A phenylalanine on one strand of the target, beside a stretch of helix, was the lone aromatic residue of this binding site. The target was a putative pterin-4-alpha-carbinolamine dehydratase from Gordonia, and the binder was a nanobody.

Target sequence: MDTSESVTEIRWRETSDGLIATFATGSMVRGLDFVTRVVAAAEAANHHPDIDFRYPEVRLTLITHDAENAVTDKDHALAREISGIAGEMTID

Starting nanobody: DVQLVESGGGLVQPGGSLRLSCAASGDTSNILIMGWYRQAPGKQRELVATIAITGLAIYADSVKGRFTISRDNAKNTVYLQMNSLRPEDTAVYYCNAIKLMPDGSLRPYWGQGTLVTVSS

Computed backbone of the complex, before any changes:
Amino acid sequence: MDTSESVTEIRWRETSDGLIATFATGSMVRGLDFVTRVVAAAEAANHHPDIDFRYPEVRLTLITHDAENAVTDKDHALAREISGIAGEMTID
Amino acid sequence: DVQLVESGGGLVQPGGSLRLSCAASGDTSNILIMGWYRQAPGKQRELVATIAITGLAIYADSVKGRFTISRDNAKNTVYLQMNSLRPEDTAVYYCNAIKLMPDGSLRPYWGQGTLVTVSS
């Protein structure tokens, strides 16, 4: 069976500070493209990650503050969508 | 800090056009992404279009082919050309800017909004 491990499993770690993932965008241009798409998805979901933009990577943190700073289904749903964006852009 | 001032909203008939402008002032260094969002009464704010400092633009499906976003990086100003306007485009339009902060974080800034009404 020719399968690849999902980047979602590798990227997102649930911690006391939220779901955290790092995306190896590799360049400023690819980083901006990725962040532009992430921001669009966040606004559509009305749920927003913390974004740390540091060449050559982007670090995202998802947590639901109004649920007593806990990880909720909103965080998981947006995390999956963001992982999809990264897959479409071939970002490790 | 960054301030965003929108202009160009108003009342227009269906099929008409408007051009929105938004100028950033204050500490405008490292504004990497600018954009337009809109909010109709009783609805959540939604993406209309964004444009990165590189020129990469993203549009909501509902406005593709009718709206065009552009930016003047030297003036830190973003524009939205809205053509073939429809009643469902009626909303308050908000300017957005995403600034890269010295600590590496991205911070959003929002304008006060400009009303666009499309009505006969």

Residues were numbered sequentially along each chain, with no antibody scheme. Every structure and outcome here came from computation, and nothing was measured at the bench.

In the starting model, that phenylalanine, target Phe53, was contacted by CDR1 and CDR3. CDR2 lay against target Asp33 and Thr36, while framework residues met Ala40 and Glu43. Each mutant was built on the incumbent, the best design up to that point, and compared with it.

## Mutant 1: L32A

The L32A change in CDR1 seemed to hurt predicted binding. The binder's Leu32 had packed against the target's own Leu32 and Phe53. The alanine mutant could not be placed with confidence, so lost hydrophobic packing was only a plausible explanation.

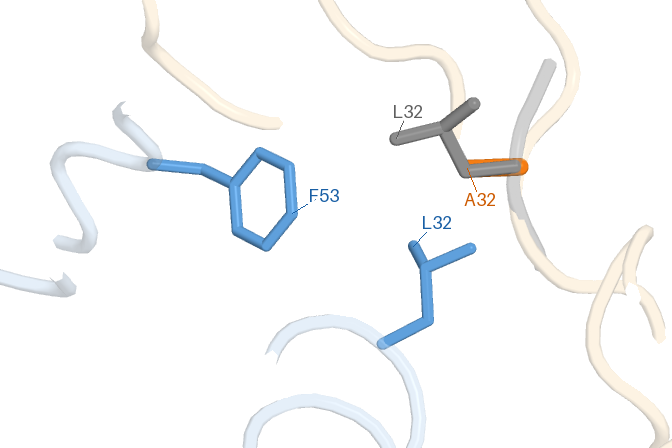
L32A near target Leu32 and Phe53, with the old side chain gray, the new one orange and target residues blue. Only one of the repeated predictions is pictured each time, with dashes for its possible hydrogen bonds; some don't hold up in repeat predictions, and the text doesn't count them.

## Mutant 2: L100F

With L100F in CDR3, the binder was predicted to hold the target less firmly. Leu100 had rested against target Phe53. A rigid ring may have fitted there less well than leucine, but the model offered no reliable pose to check.

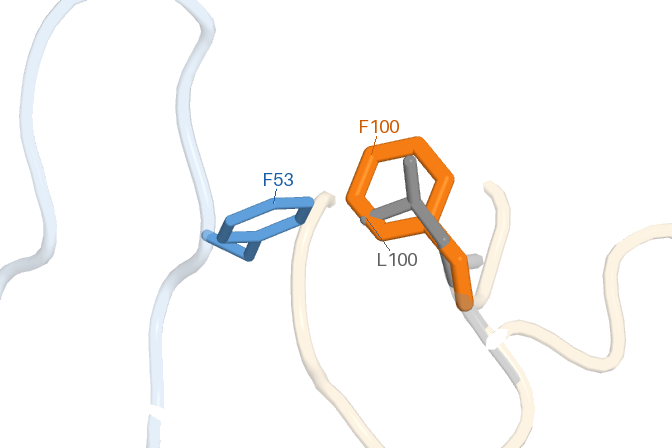
L100F beside target Phe53.

## Mutant 3: L56T

Predicted affinity for the L56T mutant went up. In CDR2, Leu56 had lain against target Asp33, whereas threonine only grazed target Val29. Binder Ile98 also picked up a contact with target Val39. Taking a greasy side chain away from a carboxylate, which prefers water or polar partners, may have helped. This mutant became the incumbent.

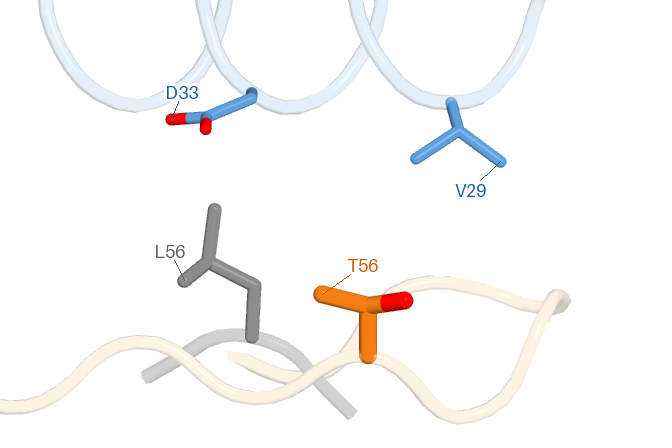
L56T with target Val29 and Asp33.

## Mutant 4: G104H

Relative to the incumbent, G104H in CDR3 probably bound better, according to the model. Gly104 had made a backbone-to-backbone hydrogen bond with target Phe53. Histidine kept it and added both packing and a hydrogen bond with target Arg54, a likely source of the gain. Elsewhere, binder Thr54 met target Val29, and binder Gln44 left target Ala44. The mutation was carried forward alongside L56T.

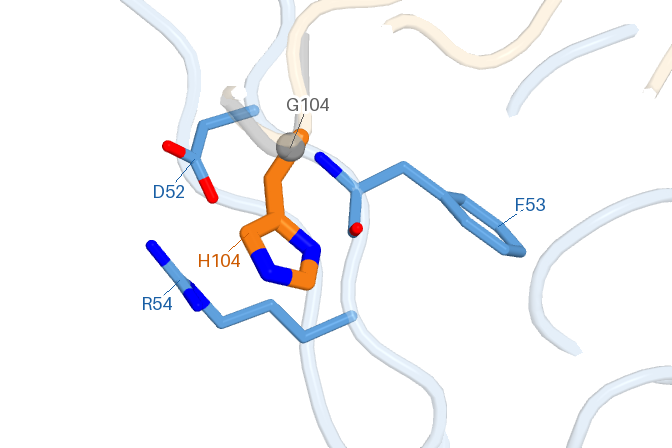
G104H with target Asp52, Phe53 and Arg54.

## Mutant 5: I98F

In a word, the prediction for I98F was neutral. Isoleucine and phenylalanine at this CDR3 position both packed on target Val39, so the larger ring apparently added nothing useful. Ile98 stayed.

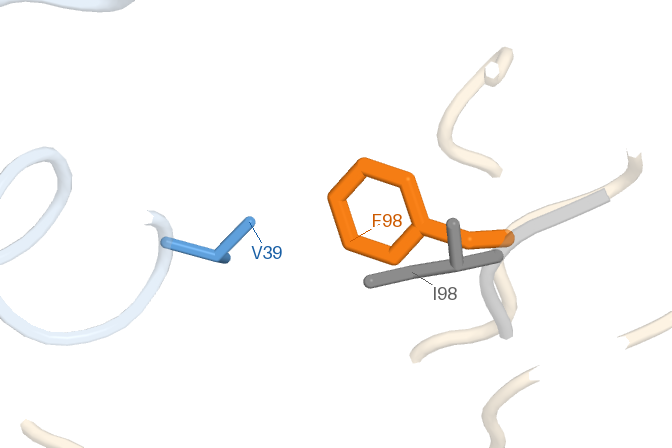
I98F beside target Val39.

## Mutant 6: I33P

In the I33P mutant, the binder's modelled hold on the target was far weaker. Ile33 of CDR1 had packed on target Leu32, which proline scarcely reached. Binder Leu32, Ala52 and Thr54 also lost their respective contacts with target Phe53, Leu32 and Val29. Proline restricts the backbone and lacks an amide hydrogen, so it may have distorted CDR1 and unsettled neighbouring CDR2.

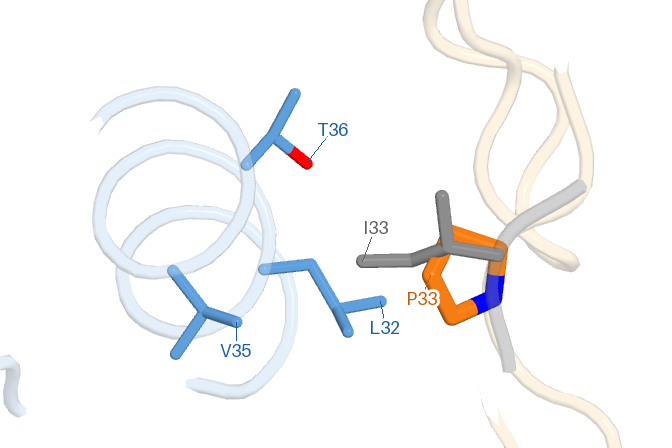
I33P with target Leu32, Val35 and Thr36.

## Mutant 7: A52S

The A52S change in CDR2 seemed to do little to predicted binding. Serine sat against target Leu32 as alanine had, suggesting that either small side chain fitted. The incumbent kept alanine.

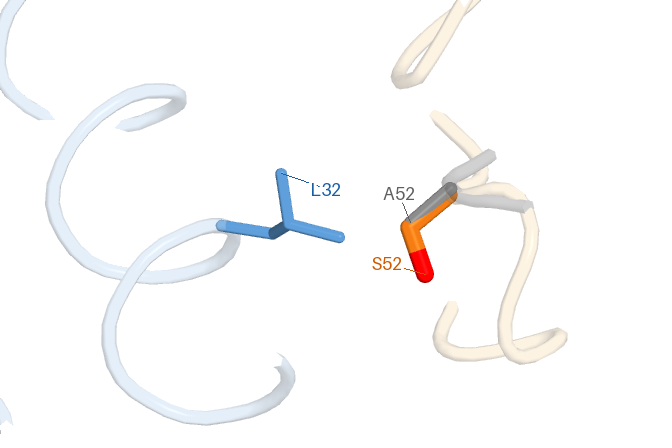
A52S beside target Leu32.

## Mutant 8: L106F

With L106F in CDR3, the modelled binder held the target far less firmly. Leu106 had packed among target Val35, Ile51 and Phe53 while its backbone hydrogen-bonded to that of Ile51. Phenylalanine touched the same residues but lost the hydrogen bond, and binder Leu32 came off target Phe53. The ring was probably too bulky to let the loop lie close along the strand.

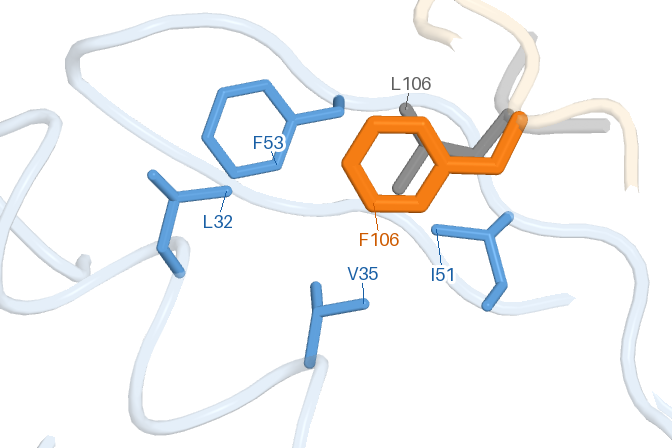
L106F with target Leu32, Val35, Ile51 and Phe53.

## Mutant 9: P108L

Predicted affinity rose for P108L in CDR3. Pro108 had made no lasting contact, whereas leucine packed on target Val39, which binder Ile98 gave up. Binder Gln44 also returned to target Ala44. Leucine may have covered the nonpolar valine better, or removing proline may have eased the loop. The mutation joined L56T and G104H in the incumbent.

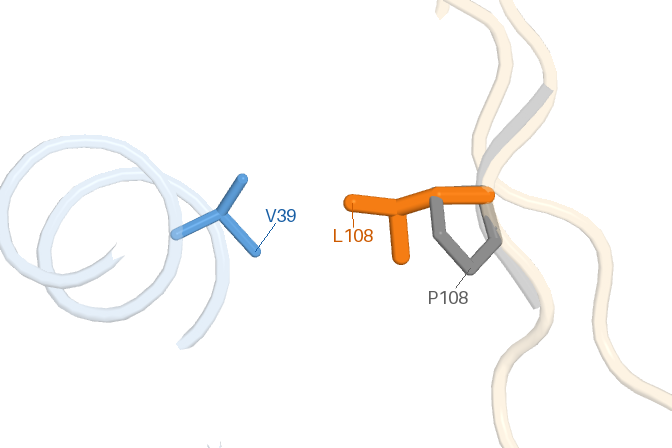
P108L beside target Val39.

## Mutant 10: I33V

Relative to the incumbent, I33V was predicted to bind about the same. Valine, branched like isoleucine but one carbon smaller, preserved the CDR1 contact with target Leu32. Framework Tyr37 gained a hydrogen bond to the backbone of target Ala40, without evident benefit. Ile33 was retained.

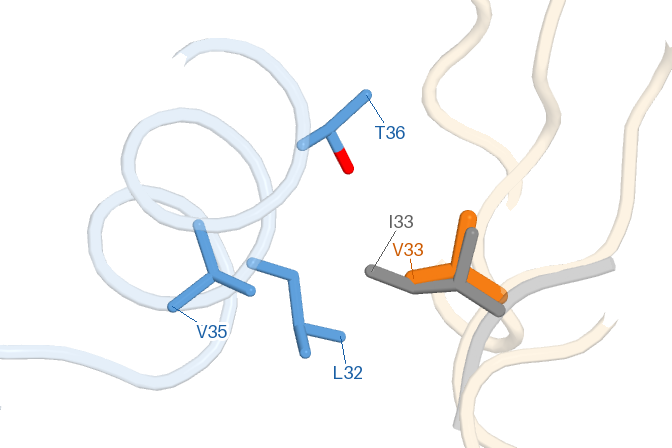
I33V with target Leu32, Val35 and Thr36.

## Mutant 11: L32A

The computed verdict on L32A, now made in the updated incumbent, was worse. Alanine still touched target Leu32 but no longer reached Phe53, and binder Leu106 lost its backbone hydrogen bond to target Ile51. Together with the first mutant, this suggested that the longer leucine helped seat the binder against the strand.

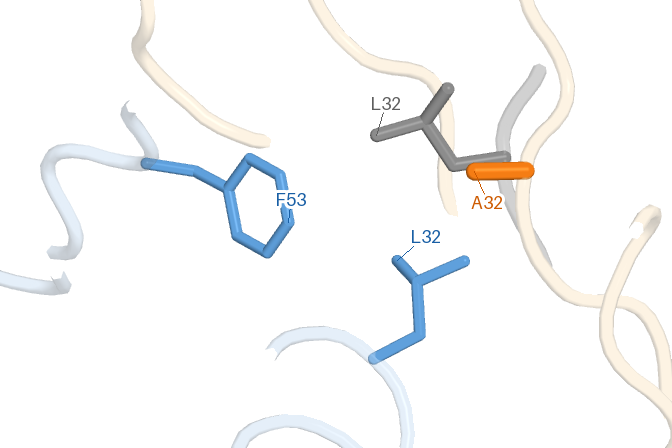
L32A with target Leu32 and Phe53.

## Mutant 12: M101Q

In the M101Q mutant, the binder's predicted hold was essentially unchanged. Neither side chain at this CDR3 position made a persistent contact, which probably explained the indifference to polarity. Binder Ile98 regained target Val39, but the mutation was not kept.

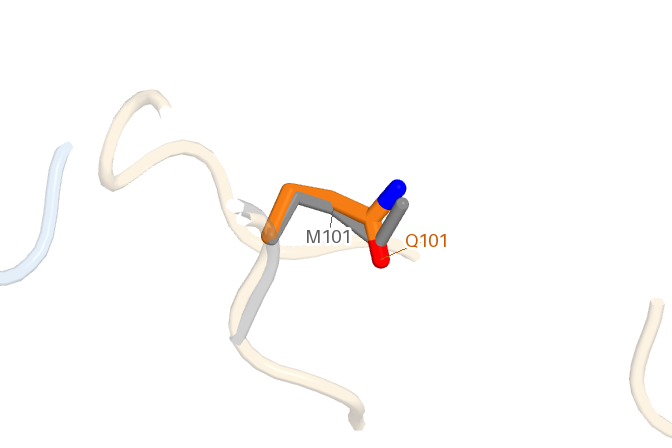
M101Q, with no target residue near enough to draw.

## Mutant 13: A57T

The A57T change in CDR2 appeared to leave computed binding where it was. Neither alanine nor threonine consistently touched the target, so the new hydroxyl had no evident partner there. The incumbent stood.

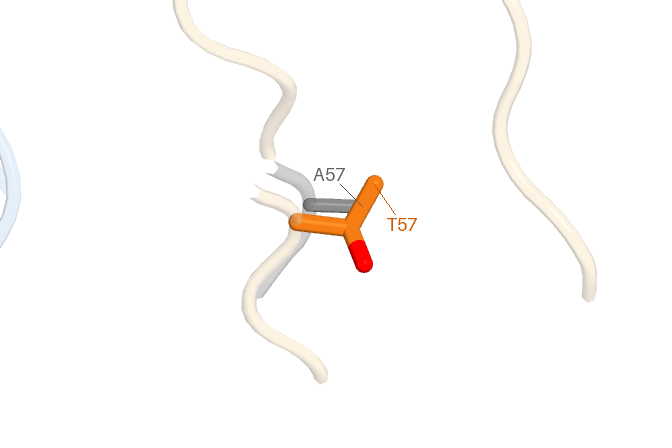
A57T, with no target residue in drawing range.

## Mutant 14: I33W

With I33W in CDR1, the binder was expected to hold the target much less firmly. Where isoleucine had packed on target Leu32, tryptophan also reached Val35 and Phe53 and hydrogen-bonded to Thr36. However, binder Tyr37, Gln44 and Thr54 lost their packing on target Ala40, Ala44 and Val29, respectively. The large indole probably wedged the surfaces apart, so that extra local contacts came at the expense of the wider fit.

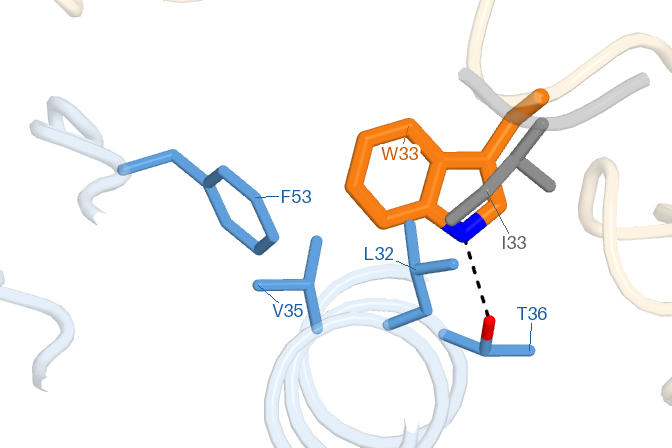
I33W with target Leu32, Val35, Thr36 and Phe53.

## Mutant 15: I98V

Predicted affinity for I98V in CDR3 stayed about level. Ile98 by now only brushed target Val35 and Val39, and valine made no stable contact, while binder Ile33 gained packing on target Val35. As with I98F, side-chain size here seemed to matter little. Isoleucine remained.

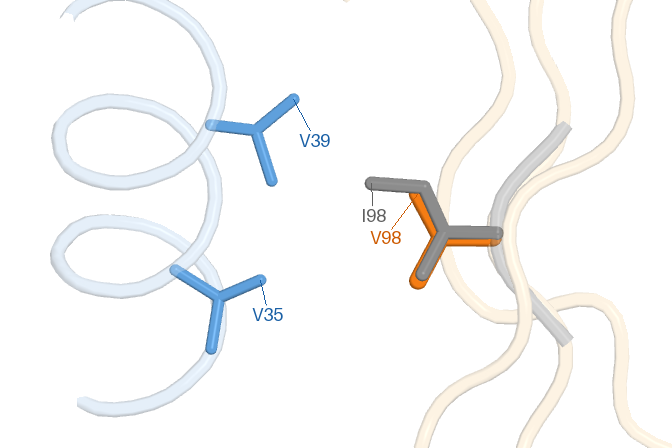
I98V with target Val35 and Val39.

## Mutant 16: T54V

Relative to the incumbent, T54V in CDR2 probably bound about as well in the model. Threonine had packed on target Val29, while the similarly shaped valine only skimmed Met28 and Val29. Neither the hydroxyl nor that packing appeared critical, and the mutation was not adopted.

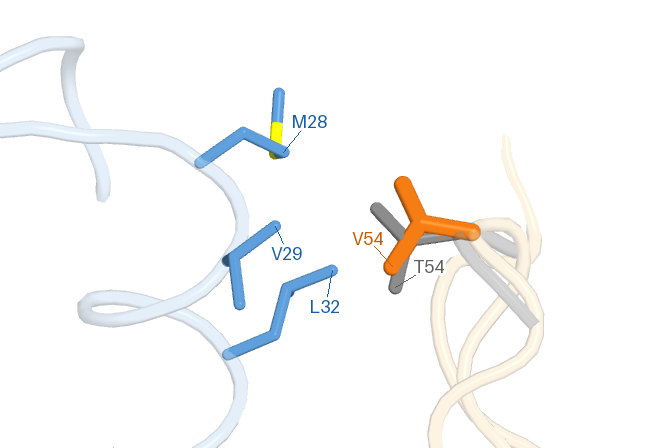
T54V with target Met28, Val29 and Leu32.

## Mutant 17: S29F

The prediction for S29F in CDR1 came out neutral. Neither serine nor phenylalanine settled against the target, so the ring presumably had nothing there to bury itself against. The incumbent was unchanged.

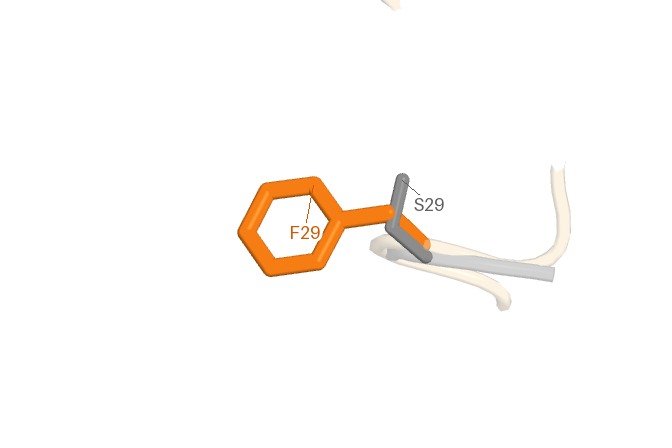
S29F, with no target residue close enough to show.

## What the target wanted

The best design carried L56T, G104H and P108L. It was predicted to bind far better than the starting nanobody, and its interface was modelled with confidence.

Final nanobody: DVQLVESGGGLVQPGGSLRLSCAASGDTSNILIMGWYRQAPGKQRELVATIAITGTAIYADSVKGRFTISRDNAKNTVYLQMNSLRPEDTAVYYCNAIKLMPDHSLRLYWGQGTLVTVSS

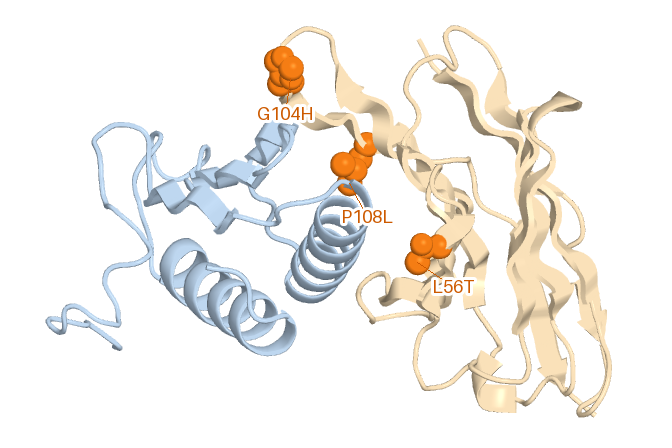
The final complex, with the target pale blue, the binder pale orange and the side chains that differ from the start as orange spheres.

The predictions favored medium-sized aliphatic side chains over the hydrophobic patch of target Leu32, Val35, Ile51 and Phe53: leucine at binder positions 32, 100 and 106, and isoleucine or valine at 33. They also favored a CDR3 that kept its backbone hydrogen bonds to target Ile51 and Phe53. Around that core, they preferred binder His104 against target Arg54, Leu108 against Val39, and a small polar threonine at 56 over a leucine against Asp33.

Binder Thr50 and Ile58 covered target Thr36, framework Tyr37, Leu47 and Trp110 packed along Ala40 and Glu43, and Arg45 formed a salt bridge with Glu43. None was mutated, so their preferences remained untested. Binder positions 29, 52, 54, 57, 98 and 101 tolerated the substitutions tried without gain.

The predictions argued against shortening binder Leu32 to alanine, placing proline at 33, and forcing aromatic rings into 33, 100 or 106.